The target is a MaoC family dehydratase from Nocardioides. Its binding site spans a group of helices, a short loop and a neighboring beta strand.

Target sequence: MSTAGSVGPARMRDGALRIQAFEDWLLRDALGAPTSGERPHGAWTVVGSFRGMGEGLDGLFRMLGAGTDDGVMFGECRIEQVRPLEHEREYVVRCEVLGATRRTGRRVPVFDVVEYVTEIVEQSAGPDGTATEVVAVRCHASMIVPRPEAAA

The starting design is a 79-residue minibinder: GRRLFDGDDIVAVLRNGGLIAVDDDDASIILNFILDVQLKLDEFVKANDPSDFPDDEDLRRRFRRAVSDLRERVLKDLQ

A model of the two together, with the target as the first chain:
């Protein structure tokens, strides 16, 4: 039987994101926002990370030590946007799980709060050919992962 | 109920670090909607090449139909 004990630091394979103009039109329309803008809609600061994760949402769940039926919930989320996202620009998407804190509660007797960070990153070549990176968006988040086997 | 199809409002909720609970948290409903729309968008992009649509408005109409059930459900849930 697997030990559901600890979620340690782990880094997902780099992913990629490019926000095509028609995708932004579609998202804006679905959200009831004006259908065009100079820049992609603000929701891409969250949606972009989930779309661009290198191992997908399934990869994130594996890193949480959870399956789709385990009742994973979002916890807290804070967005730091350093640069505006741009239409049609290539970004690298990074996701790193930082660790877990075990908690007890009334409705969920034992659960983990798993903290993770996503980054949407600009890459460019410097004057001497070396790559430079600027983190355009960083999202600090947590997931609530029930651990019913630990309550026994 | 609250109007939640203004995208700037959605981002503002998430930037405030809302705690998402399973049963009755508007932030959870909104986040699930955004994620479901993103999943529909991914399916739509795989099934439809934009170069096959000479009229951008036709593309919007097709996607709007594809997500209409999600929008209606979210409005109900947020009443």
């Amino acid at each position: 039987m697997s030990t559901a004990g600890s979620v340690g630091p782990a880094r997902m394979r780099d992913g990629a994101l490019r926000i095509q103009a028609f995708e932004d039109w579609l998202l804006r329309d679905a959200l009831g926002a004006p259908t065009s803008g100079e820049r992609p809609h603000g929701a891409w600061t969250v949606v972009g990370s989930f779309r661009g994760m290198g191992e997908g949402l399934d990869g994130l769940f594996r890193m949480l030590g959870a399956g789709t039926d385990d009742g994973v919930m979002f916890g807290e989320c804070r967005i730091e946007q350093v640069r505006p996202l741009e239409h049609e620009r290539e970004y690298v998407v990074r996701c790193e799980v930082l660790g877990a804190t075990r908690r007890t509660g009334r409705r969920v007797p034992v659960f983990d709060v798993v903290e993770y960070v996503t980054e949407i990153v600009e890459q460019s070549a410097g004057p001497d050919g070396t790559a430079t990176e600027v983190v355009a968006v960083r999202c600090h988040a947590s997931m609530i992962v029930p651990r019913p086997e630990a309550a026994a | 109920g609250r109007r939640l199809f203004d995208g700037d409002d959605i981002v503002a909720v998430l930037r405030n670090g809302g705690l998402i609970a399973v049963d009755d948290d508007d932030a959870s409903i909104i986040l699930n909607f955004i994620l479901d729309v993103q999943l529909k968008l991914d399916e739509f992009v795989k099934a439809n090449d934009p170069s096959d649509f000479p009229d951008d408005e036709d593309l919007r109409r097709r996607f709007r139909r594809a997500v209409s059930d999600l929008r209606e459900r979210v409005l109900k849930d947020l009443q």

All structures and binding outcomes here are computed by a model, and none is measured. Replacements are always in the binder, and each trial is made on the running best and compared with it.

Trial 1, F33H+L59T, replaces residues that rest on target L31 and F22, respectively. Predicted affinity falls, and the binder has no reliable placement. Two hydrophobic contacts probably weaken as the side chains become polar.

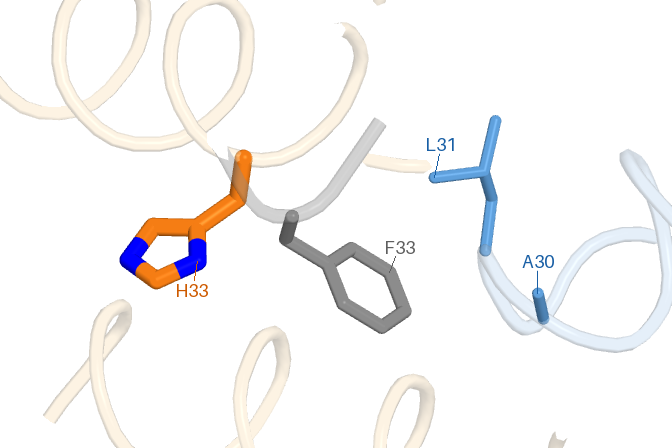
F33H beside target A30 and L31, with the old side chain in gray, the new one in orange and target residues in blue. Each close-up shows one of several predicted models, with close polar atoms joined by dashes; the text counts only contacts that most of the models share.

Trial 2, F44R+F63N, removes two aromatic rings that both lie against target L26. The variant scores far below the running best, with no dependable bound structure. Arginine and asparagine are likely poor cover for this leucine.

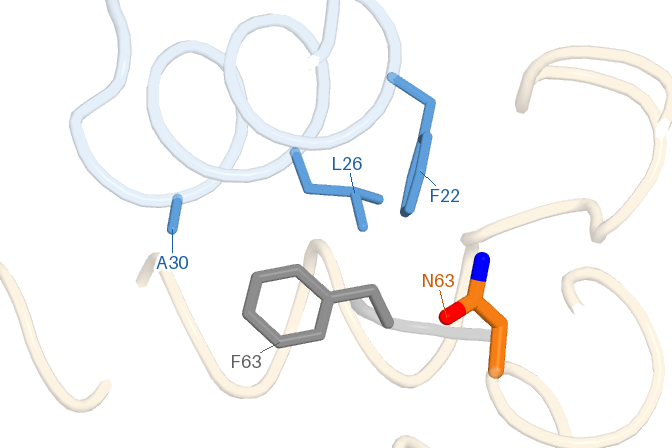
F63N, laid onto the earlier design's pose, with target F22, L26 and A30.

In trial 3, I20L+F33T+F44E, the original residues graze target G75 and contact target L31 and L26, respectively. Predicted affinity falls sharply, and the docking becomes uncertain. Losing two rings is a likelier cause than the conservative I20L, though the effects are not separated.

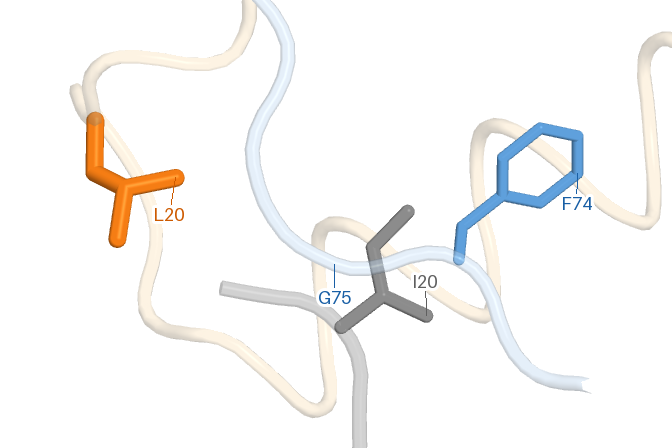
I20L, laid onto the earlier design's pose, near target F74 and G75.

Trial 4 is R15Q+L41S+D56E. Binder R15 just reaches target Q81, L41 sits among target E23, L26 and W44, and D56 meets target W25. The combination is computed to be unfavorable and gives no trustworthy complex. A small, polar serine may leave the space of binder L41 unfilled.

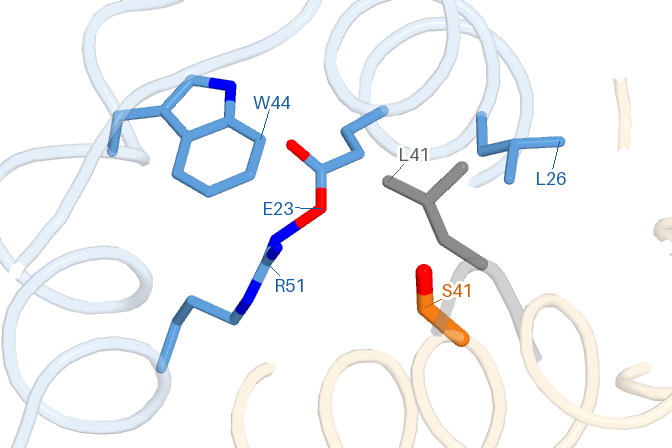
L41S among target E23, L26, W44 and R51.

Trial 5, V11L+R15D, changes two residues in the first helix that only brush target G42 and Q81. Predicted affinity rises, and this design becomes the running best. In a shifted pose, binder D15 hydrogen-bonds to the backbone of target G42, and L11 lightly touches target H41. Binder R60 gains contact with target D29, while V37 leaves target A30. Aspartate can accept a bond from an exposed amide at the start of a helix, which may explain the gain.

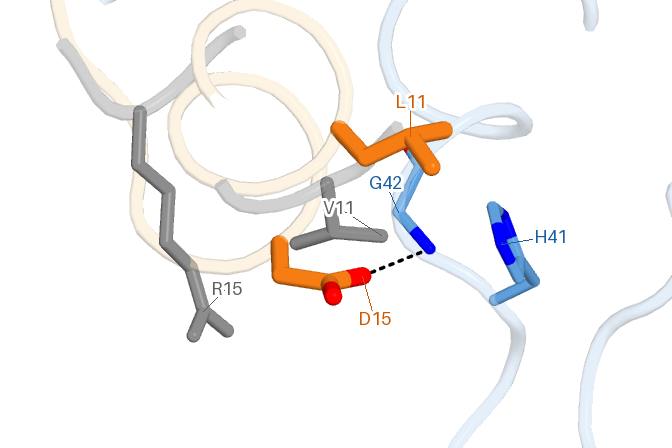
V11L+R15D near target H41 and G42, with the old binder laid onto the new pose.

Trial 6 is D15T+G18D+A21W. Binder D15 and G18 hydrogen-bond to the target backbone at G42 and I79, and A21 skims target C77. The result is a poorer predicted binder. The pose moves, both bonds disappear, and binder D42 nears the like-charged target E23. These costs apparently outweigh the new tryptophan's contacts with target E76 and R78.

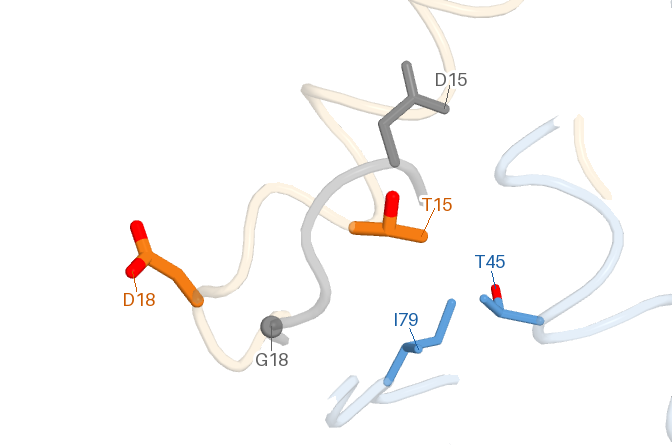
D15T+G18D near target T45 and I79, with the old binder laid onto the new pose.

In trial 7, L14R+V22A+S28R, the leucine lies on target G42 and A43, the valine meets target G75, and the serine bonds to the backbone of target F74. The variant scores below the running best. The pose shifts, leaving binder R14 without a steady partner. Binder A22 only skims target E76 and C77, and binder R28 just grazes target F74 and G75. Lost packing and the lost hydrogen bond may both contribute.

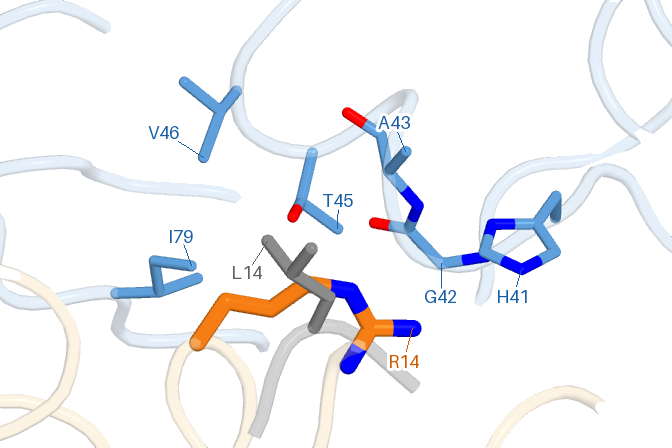
L14R with target H41, G42, A43, T45, V46 and I79.

Trial 8, V22L+L31Q, alters residues that lean on target G75 and F74. Predicted affinity falls steeply, and no reliable pose emerges. A polar amide may suit the target's aromatic ring poorly, although this trial alone cannot assign the loss.

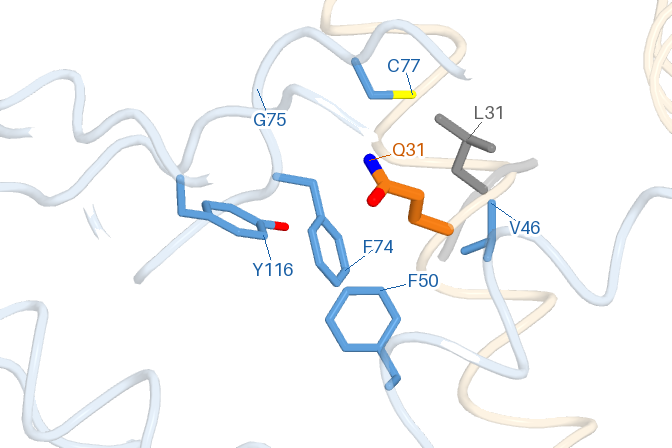
Binder L31Q with target V46, F50, F74 and C77.

Trial 9 is F53A+R71I+D77E. Binder F53 contacts target F22, R71 hydrogen-bonds to the backbone of target A30, and D77 has no steady partner. The set is computed to be unfavorable. Binder A53 loses contact and I71 only grazes target A30. The missing ring and bond probably outweigh gains elsewhere, including a backbone bond between binder I20 and target I79.

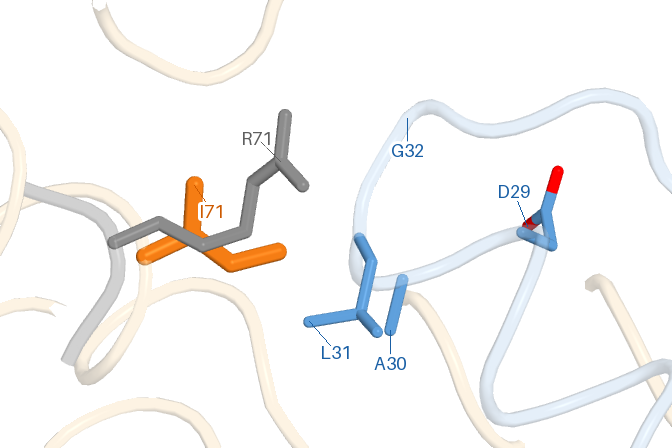
R71I beside target D29, A30, L31 and G32.

Trial 10 is I20V+S28R+Q38E. Binder I20 and S28 bond to the target backbone at C77 and F74, and Q38 lies against target V47 and R51. Predicted affinity is essentially unchanged, so the running best stays. Binder E38 adds a salt bridge to target R51 and binder R28 rests on target F74, but both hydrogen bonds are lost. Gains and losses may cancel.

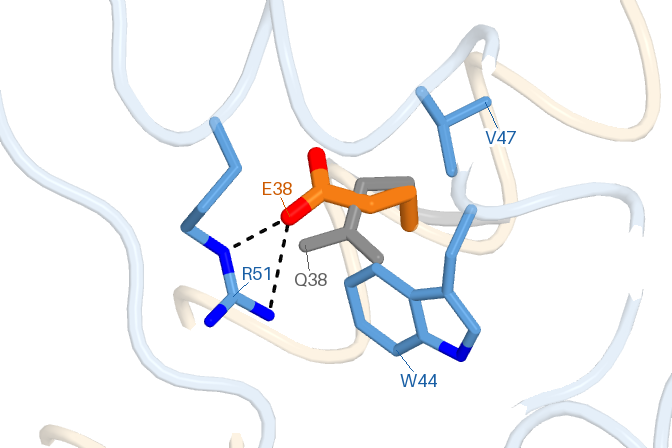
Q38E with target W44, V47 and R51.

Trial 11, L39V+F53E, replaces a leucine that brushes target L57 and the ring on target F22. The design scores below the running best. Neither new residue holds a steady contact, and binder V37 leaves target L27. Glutamate is probably a poor substitute in an aromatic pairing.

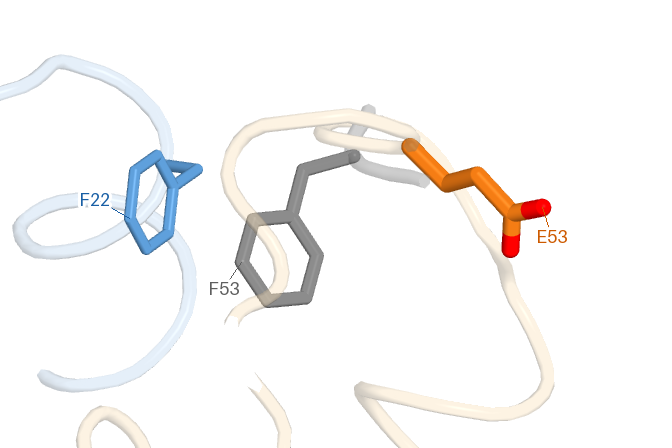
F53E beside target F22.

Trial 12, F53V+V67A, shrinks the same ring on target F22 and a valine in faint contact with target A30. This is a much poorer predicted binder, with no dependable placement. Hydrophobic bulk may matter at both positions, but the contacts do not explain why the loss exceeds those in the other F53 trials.

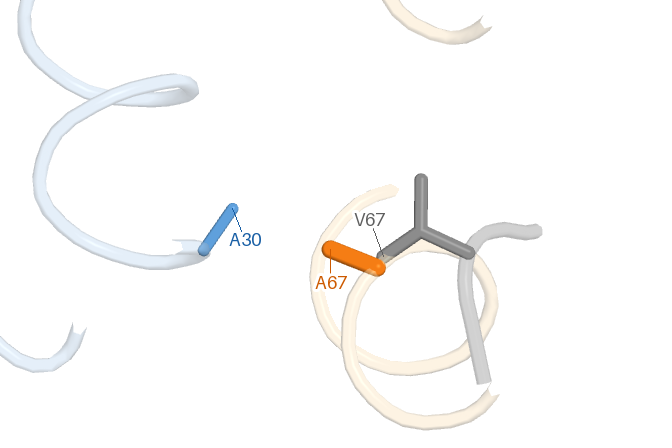
V67A beside target A30.

In trial 13, N32D+R71K, the asparagine touches target F74 and the arginine bonds to the backbone of target A30. Predicted affinity falls. Binder D32 keeps its contact, but K71 makes no bond, and R60 leaves target D29. Since isoleucine also loses the bond, arginine's reach and multiple donors may be needed, though the added charge beside target F74 could also cost.

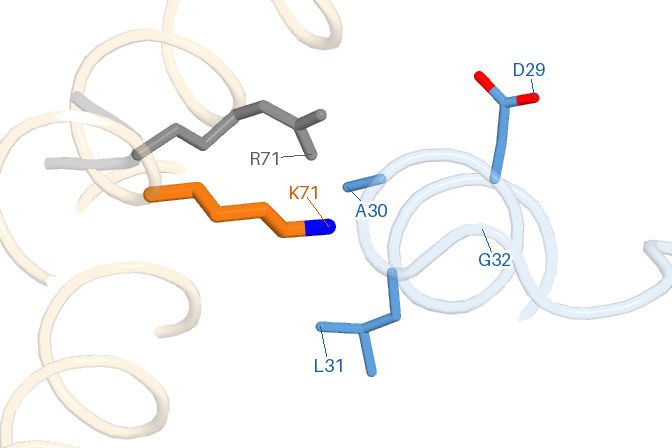
R71K beside target D29, A30, L31 and G32.

Trial 14 is V22L+I34L+P54T. Binder V22 meets target G75, I34 meets target V47, and P54 has no steady contact. The variant scores far above the running best and takes its place. The pose shifts, and binder L34 now spans target A43, V46 and V47, while L22 lies against target C77 and pairs with its backbone. Binder G18 gains a backbone bond to target Q81 and L14 reaches target I79, although binder V37 and L41 give up some helix contacts. Better strand pairing and a closer hydrophobic fit probably act together. The presence of V22L here also points to L31Q as the likelier problem in trial 8.

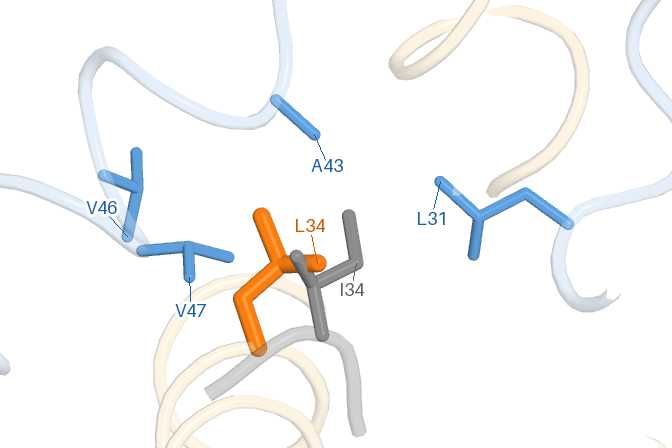
I34L with target L31, A43, V46 and V47.

Trial 15 is L19T+L31Q+F53S. Binder L19 covers target R78 and E80, binder L31 sits among target V46, F74 and C77, and F53 contacts target F22 and L26. The combination is computed to be unfavorable. The threonine keeps only target E80, the glutamine lies against target F50 and F74, and the serine loses contact. Reduced nonpolar packing is the likely cause.

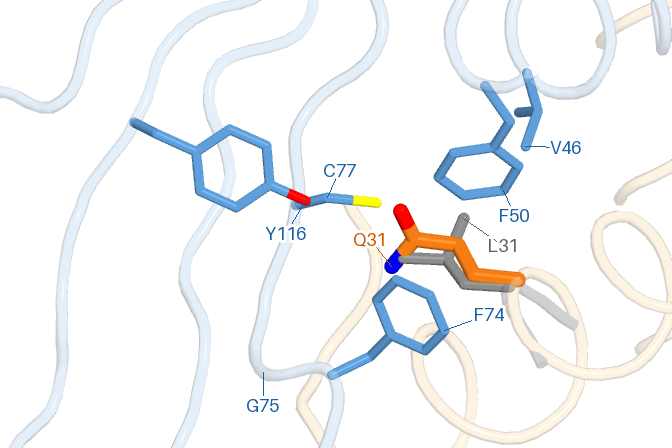
Binder L31Q among target V46, F50, F74 and C77.

Trial 16 is L11I+S28N+L31N. Binder L11 skims target L31, H41 and A43, binder S28 grazes target F74, and binder L31 contacts target V46, F74 and C77. Predicted affinity falls sharply. Binder I11 settles on target L31 and N28 bonds to the backbone of target F74, but N31 trades target V46 and C77 for F50. Binder L14 and I20 lose their packing against target I79, and binder D24 bonds to the backbone of target E76 while nearing its like charge. A polar residue at binder position 31 is again a plausible cause.

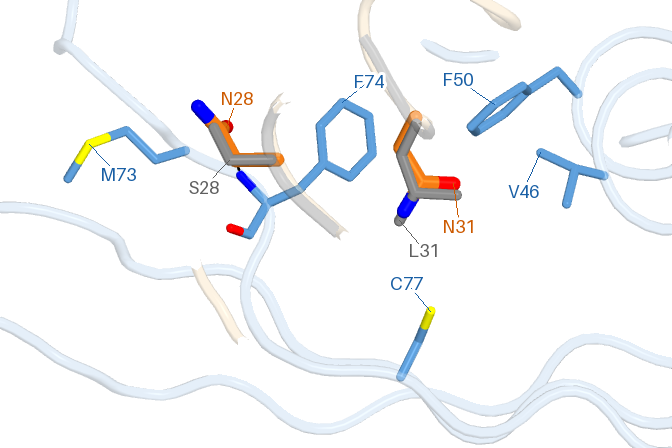
Binder S28N+L31N with target V46, F50, M73, F74 and C77.

The overall best is the design from trial 14, which carries V11L+R15D+V22L+I34L+P54T and is a far better predicted binder than the start.

Final sequence: GRRLFDGDDILAVLDNGGLIALDDDDASIILNFLLDVQLKLDEFVKANDPSDFTDDEDLRRRFRRAVSDLRERVLKDLQ

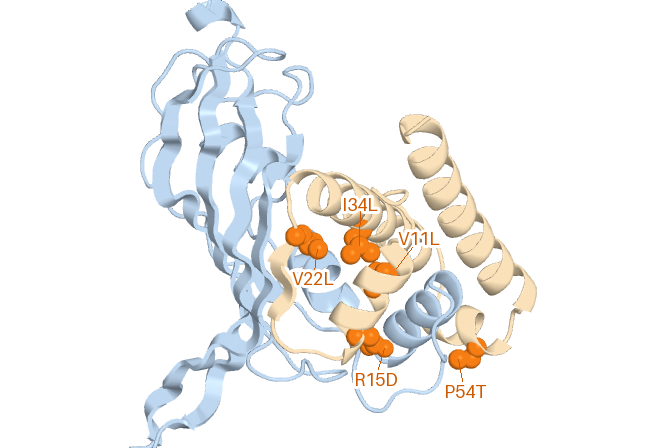
The final complex, with the target in pale blue, the binder in pale orange and the side chains that differ from the start as orange spheres.

The predictions favor a binder that pairs with the target's strand and covers its helices with nonpolar side chains, although no replacement is tested alone. Along the strand, the backbones of binder G18, I20 and L22 bond to target Q81, I79 and C77. Binder leucines 14, 31, 34 and 35 cover the surface formed by target G42, A43, V46, V47, F50 and F74. Binder phenylalanines 33, 53 and 63 cover target L31, F22 and L26.

The favored polar residues have specific partners: binder D15 with the backbone of target G42, D42 with target R51, and R64 with target D29. Arginine also appears worth keeping at binder position 71. The predictions argue against polar or smaller side chains at the binder's hydrophobic positions, especially 31, 33, 44 and 53, and against giving up hydrogen bonds to the target backbone in exchange for a new side-chain contact.